# Side-chain edits in a minibinder modelled against thioredoxin

The binder covered a surface of an Enterobacterales thioredoxin formed by a loop near the start of the chain, neighbouring strands, and a second loop leading into a helix. This surface mixed nonpolar side chains with charged groups and exposed backbone.

Target sequence: MLDHYTVALEQWKGKQVYLNFWSASCGGCLAEMAALDKLSQQYPQDIVVVAINTDPQQVDISPLLAQRNISYPVIRDQLGITQERYQVIGTPTSFMIDRNGKVTELHQGARNEKDLTLLFQQWATGA

Starting binder, 94 residues: SNKRNLELEFKNRDDVIFHIQMIMEMADDYNDEDDRKRFRKSLKKLIKALKKSPNEEFRRIGRELEKVLRELEGMGNLEDWKKRLREFVRRLRQ

The structures, and every verdict on whether binding rose, fell or held steady, came from computation rather than measurement. Each variant was made from the best design so far, called the template, and compared with it.

## 1. Position 21

The first variant changed glutamine 21 to phenylalanine in the binder's first helix, where the glutamine lay against target Val7. The edit was predicted to leave the binder less able to bind. No reliable pose emerged; a rigid ring may have been too bulky beside the target loop.

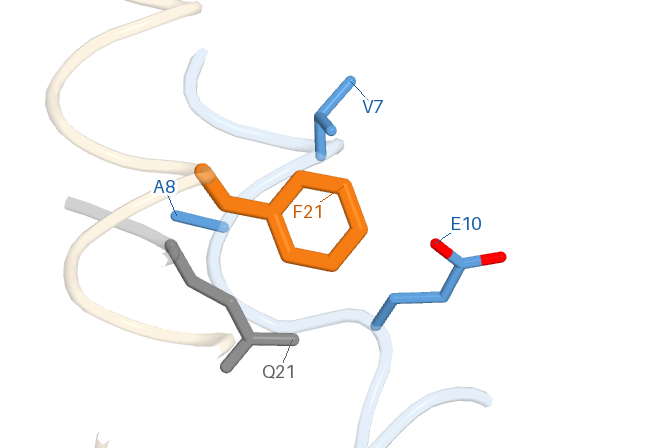
Glutamine 21 to phenylalanine near target Val7, Ala8 and Glu10, with the old side chain gray, the new one orange and target residues blue. The close-ups each come from a single predicted structure, whose polar contacts are dashed; the text goes by what most predictions agree on, which may be fewer bonds.

## 2. Position 22

Next came methionine 22 to leucine, at a first-helix site touching target Ile81 and Thr82. The computed reading was a probable loss of affinity. The complex could not be modelled with confidence, perhaps because leucine's forked end fitted poorly where flexible methionine had lain.

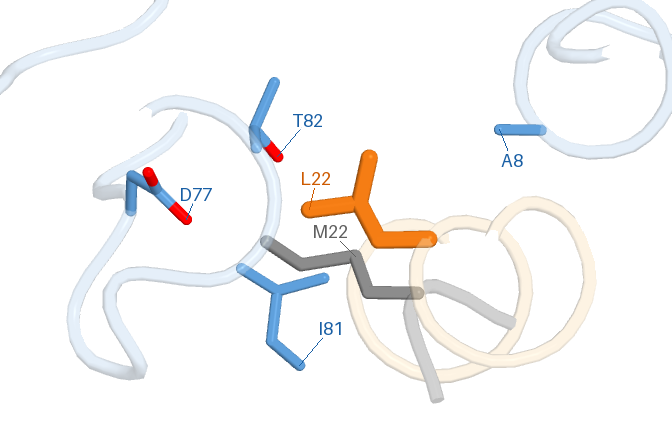
Methionine 22 to leucine near target Ala8, Asp77, Ile81 and Thr82.

## 3. Position 22

The same contact with target Ile81 and Thr82 was edited from methionine 22 to valine. For predicted binding, this was strongly beneficial, and the variant became the template. Valine kept those partners and added target Arg85, while binder Ser42 reached target Ile81. Being shorter than methionine or leucine, it probably let the helix settle closer.

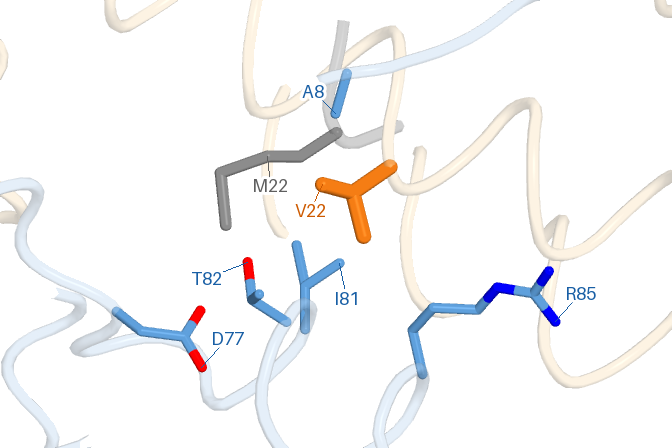
Methionine 22 to valine near target Ile81, Thr82 and Arg85.

## 4. Positions 19 and 38

This variant combined histidine 19 to phenylalanine in the first helix with arginine 38 to serine in the second. The histidine had hydrogen-bonded to the backbone of target Arg76, and the arginine had formed a salt bridge with target Glu84. The predicted outcome was a gain, and both edits were carried forward. Phe19 packed against target Ile75 and Asp77, while Ser38 only grazed target Glu84. Nonpolar packing may have outweighed the lost polar bonds, but neither edit was tested alone.

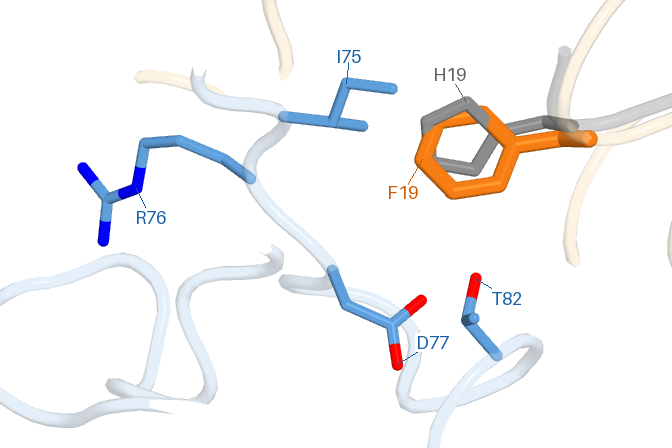
Histidine 19 to phenylalanine near target Ile75, Arg76 and Asp77.

## 5. Position 26

Methionine 26 to phenylalanine altered a first-helix residue resting on target Arg85. The edit was computed to be unfavorable, and the template stood. The ring still met that arginine, and binder Asp29 gained contact with target His4, so the contacts did not explain the loss.

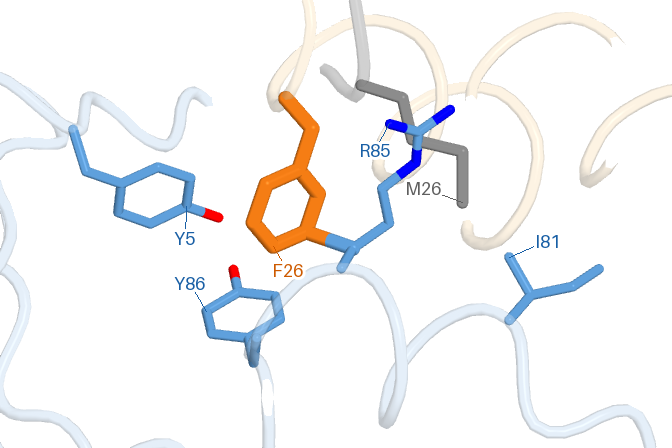
Methionine 26 to phenylalanine near target Tyr5, Ile81, Arg85 and Tyr86.

## 6. Position 46

In the second helix, leucine 46 to methionine replaced a residue that only brushed target Leu79 and Ile81. This variant was expected to bind less well and was set aside. Methionine made the same marginal contacts, so the cost may have lain in the binder's own packing.

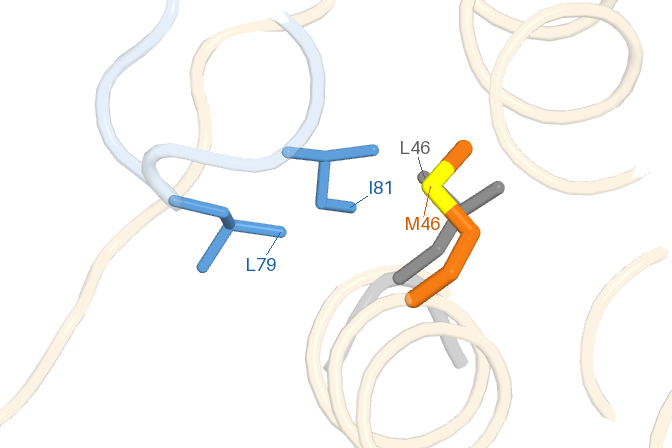
Leucine 46 to methionine near target Leu79 and Ile81.

## 7. Position 21

Glutamine 21 to leucine replaced a side chain that now lay against target Val7 and Ala8 and hydrogen-bonded to target Glu10. The prediction pointed to a large loss of affinity. Leucine found no stable partner, the binder shifted, and its Ser42 left target Ile81. Like phenylalanine, leucine cannot donate a side-chain hydrogen bond, which suggested that the amide mattered.

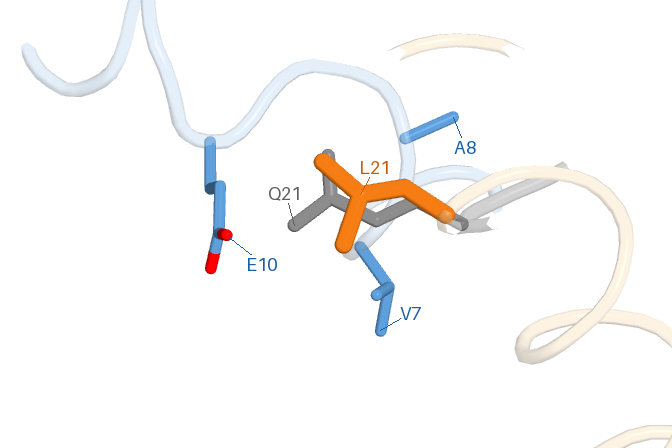
Glutamine 21 to leucine near target Val7, Ala8 and Glu10.

## 8. Position 25

Glutamate 25 to glycine removed a first-helix side chain that packed along target Thr6, Val7, Ala8 and Arg85, hydrogen-bonded to the Val7 and Ala8 backbone, and formed a salt bridge with Arg85. For modelled binding, the edit was severely detrimental. Glycine made only a backbone hydrogen bond to target Arg85. New contacts elsewhere evidently could not replace a carboxylate linking the target's loop and helix, and glycine may also have loosened the binder's helix.

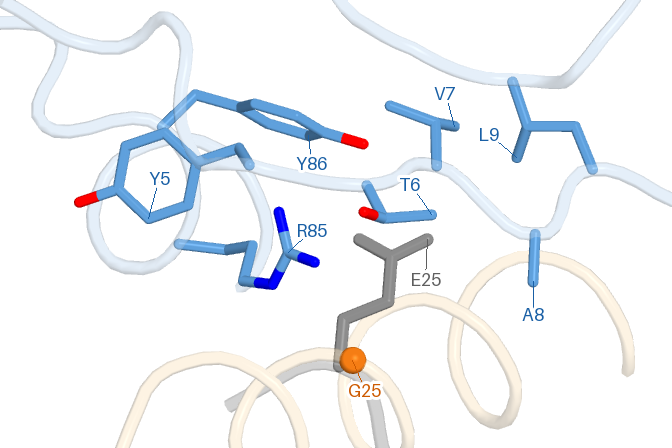
Glutamate 25 to glycine near target Thr6, Val7, Ala8 and Arg85.

## 9. Positions 5 and 38

Asparagine 5 to serine, in the binder's opening loop, accompanied serine 38 to lysine. The old residues had only skimmed target Gln57 and Glu84, respectively. Against the template, the predicted outcome was a wash, and neither edit was kept. Ser5 had no lasting contact and Lys38 formed no salt bridge, suggesting that both sites were peripheral.

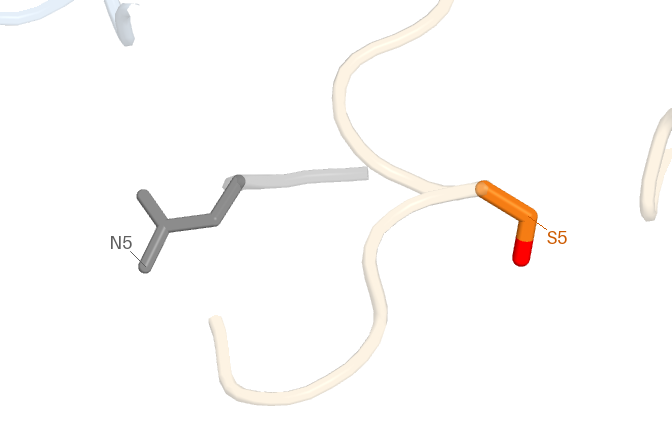
Asparagine 5 to serine, with the earlier binder superposed on the variant's pose and no target residue near enough to draw.

## 10. Position 18

Phenylalanine 18 to asparagine replaced a first-helix ring nestled among target Ala8, Ile52, Ile75 and Thr82. The edit was modelled as highly unfavorable. No trustworthy pose was found, probably because a small polar amide could not fill this largely nonpolar pocket.

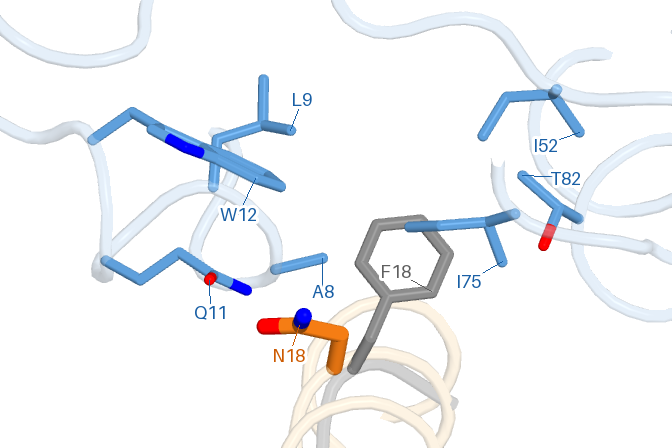
Phenylalanine 18 to asparagine, overlaid on the template's pose, near target Ala8, Ile52, Ile75 and Thr82.

## 11. Position 23

Isoleucine 23 to glutamate changed a first-helix residue packed against target Ile81. The variant was predicted to be far less able to bind. Its placement was uncertain, but burying a charge against isoleucine would plausibly cost hydration without supplying a polar partner.

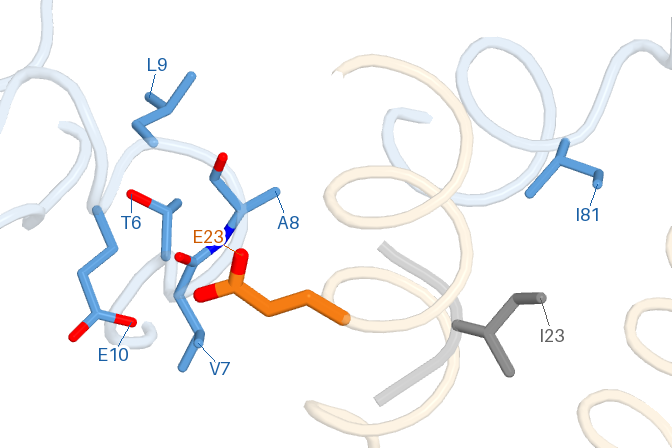
Isoleucine 23 to glutamate, overlaid on the template's pose, with target Ile81 and the Thr6 to Glu10 loop.

## 12. Position 19

Phenylalanine 19 to tryptophan enlarged the ring lying on target Ile75 and Asp77. The computed reading was a steep fall in affinity. No dependable pose resulted, suggesting that the site had room for a single ring but not a fused pair.

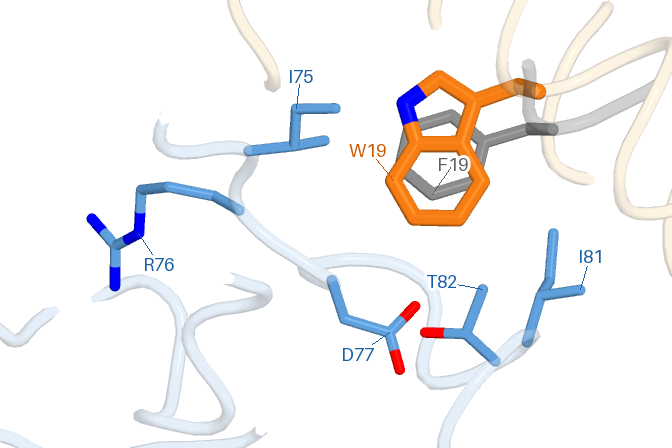
Phenylalanine 19 to tryptophan near target Ile75, Arg76 and Asp77.

## 13. Position 15

Aspartate 15 to glutamate lengthened a first-helix side chain that scarcely reached target Ile75. For predicted binding, this was beneficial, and the variant became the template. Glu15 packed against that isoleucine. The extra methylene probably supplied reach without altering charge, and glutamate also tends to suit helices better.

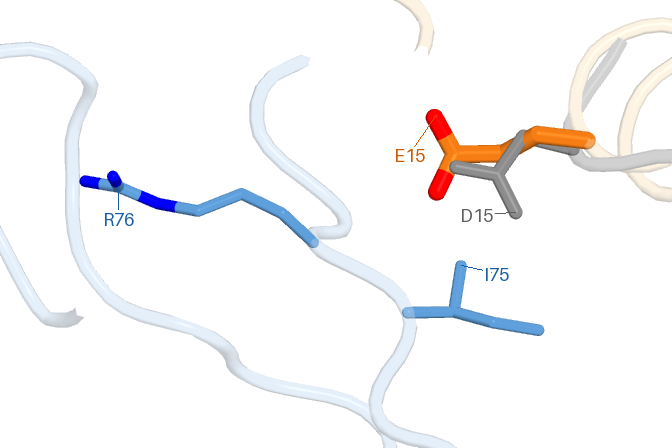
Aspartate 15 to glutamate near target Ile75 and Arg76.

## 14. Position 42

Serine 42 to tyrosine replaced a small second-helix residue touching target Ile81. The modelled outcome was a heavy loss. Tyrosine kept that contact, packed against target Glu84 and hydrogen-bonded to it, but binder Lys45 lost its bond to the backbone of target Leu79. The ring may have displaced the helix despite making more contacts itself.

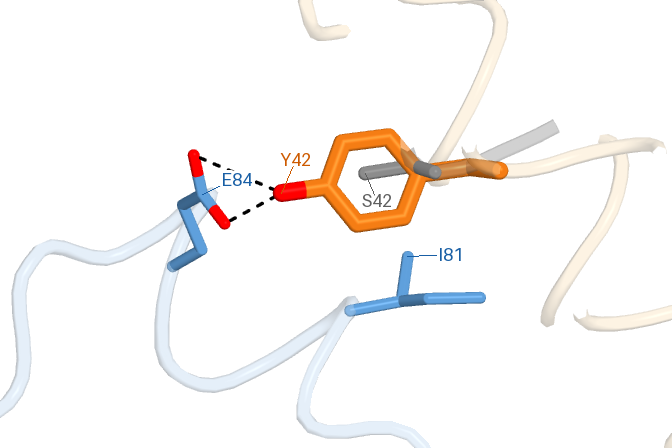
Serine 42 to tyrosine near target Ile81 and Glu84.

## 15. Positions 4 and 18

Arginine 4 to lysine, at a loop site with no persistent target contact, accompanied phenylalanine 18 to methionine, in the pocket of target Ala8, Ile52, Ile75 and Thr82. The pair was computed to be very unfavorable. Lys4 stayed unengaged, Met18 reached only target Ala8 and Ile75, and binder Val22 lost target Thr82. An underfilled pocket was the likelier cause, although the edits were not separated.

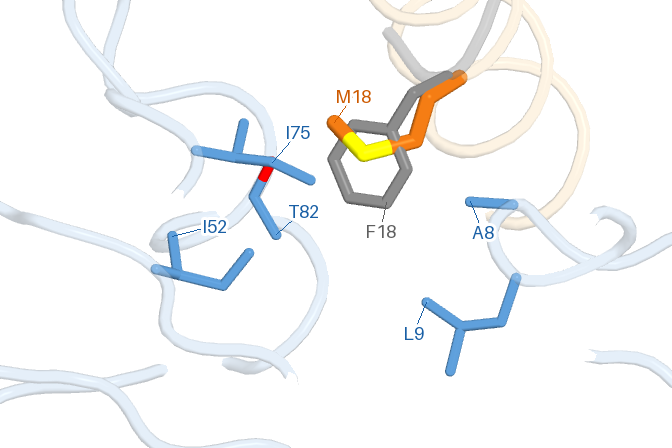
Phenylalanine 18 to methionine near target Ala8, Ile52, Ile75 and Thr82.

## 16. Position 28

Aspartate 28 to isoleucine removed a first-helix charge that formed a salt bridge with target Arg85 and lay against target His4. The variant was expected to bind less well. Ile28 instead met target Tyr5, Phe95 and Gln87, while binder Phe18 lost target Thr82 and binder Gln21 lost target Ala8 and Glu10. The salt bridge may have helped hold the helix in register.

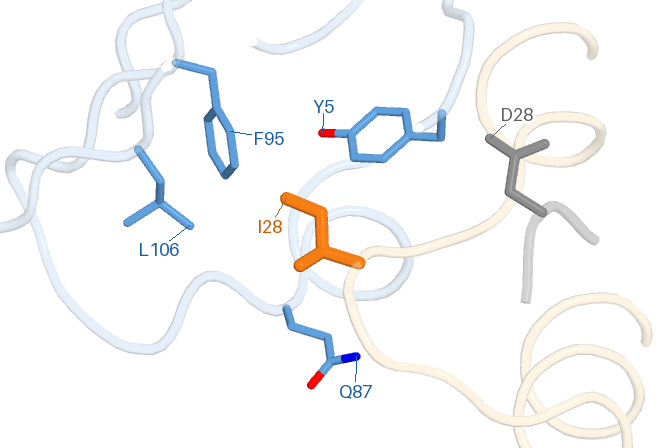
Aspartate 28 to isoleucine, with the earlier binder superposed on the variant's pose, near target Tyr5, Gln87 and Phe95.

## 17. Positions 4 and 46

Arginine 4 to methionine was paired with leucine 46 to tryptophan. The arginine had no regular partner, and the leucine lay at the fringe of target Leu79 and Ile81. The prediction indicated a large drop in affinity, and no convincing pose was obtained. Tryptophan may have disrupted packing around the second helix, but its share of the loss was unknown.

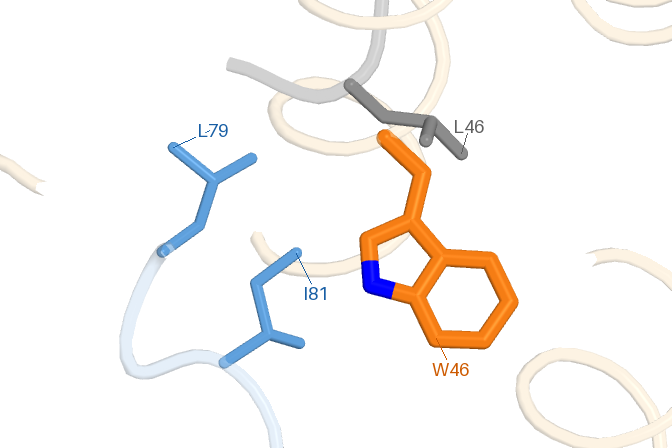
Leucine 46 to tryptophan near target Leu79 and Ile81.

## 18. Position 9

Glutamate 9 to valine changed a loop residue in faint contact with target Gln78. For predicted binding, the edit was neutral, and the template stood. Val9 packed against that glutamine and binder Asn5 against target Gln57, while binder Val22 lost target Ala8. These changes may have offset one another.

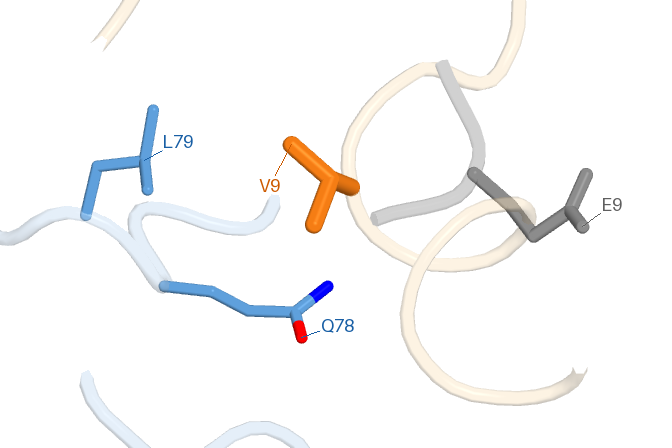
Glutamate 9 to valine near target Gln78 and Leu79.

## 19. Positions 7 and 21

Glutamate 7 to leucine, in the opening loop, accompanied glutamine 21 to glutamate. The glutamate had made a backbone hydrogen bond to target Gln57; the glutamine had touched target Val7 and Ala8 and bonded to Glu10. The predicted outcome was a loss. Leu7 packed against target Gln57 and Gln58, Glu21 moved to target Leu9, and binder Phe18 and Val22 lost target Ala8. Repulsion between binder Glu21 and target Glu10 was plausible, though neither edit was isolated.

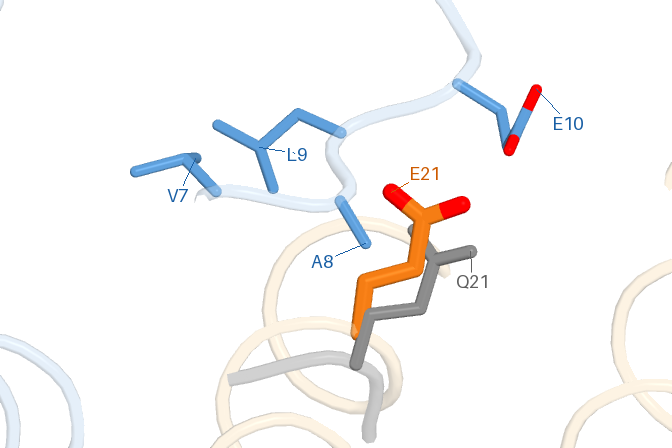
Glutamine 21 to glutamate near target Val7, Ala8, Leu9 and Glu10.

## What the predictions favored

The best design was variant 13, which carried aspartate 15 to glutamate, histidine 19 to phenylalanine, methionine 22 to valine and arginine 38 to serine. It had a confidently modelled interface and was predicted to bind far better than the starting design.

Final sequence: SNKRNLELEFKNRDEVIFFIQVIMEMADDYNDEDDRKSFRKSLKKLIKALKKSPNEEFRRIGRELEKVLRELEGMGNLEDWKKRLREFVRRLRQ

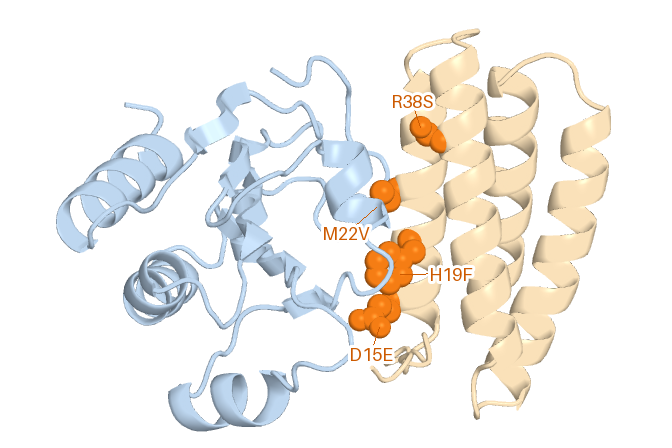
The final complex, with the target pale blue, the binder pale orange and side chains that differ from the start as orange spheres.

The binder's first helix carried most of the interface. The predictions favored nonpolar side chains of well-matched size at its center: Phe18 in the pocket beside target Ile52, Phe19 over target Ile75, and compact Val22 and nonpolar Ile23 against target Ile81. Around them, they favored the reach of binder Glu15, a hydrogen-bond donor at 21 facing target Glu10, and acidic residues at 25 and 28 facing target Arg85, with Glu25 also engaging the target loop's backbone. A small residue at 42, Met26 and Leu46 were best retained, whereas binder positions 5, 9 and 38 appeared tolerant of the edits tried.

The predictions argued against extra bulk at 19, 26 or 42, smaller residues at 18, charge at 23, and removal of the polar groups at 21, 25 and 28. New contacts were no guarantee of better predicted binding, particularly when they came at the expense of established ones.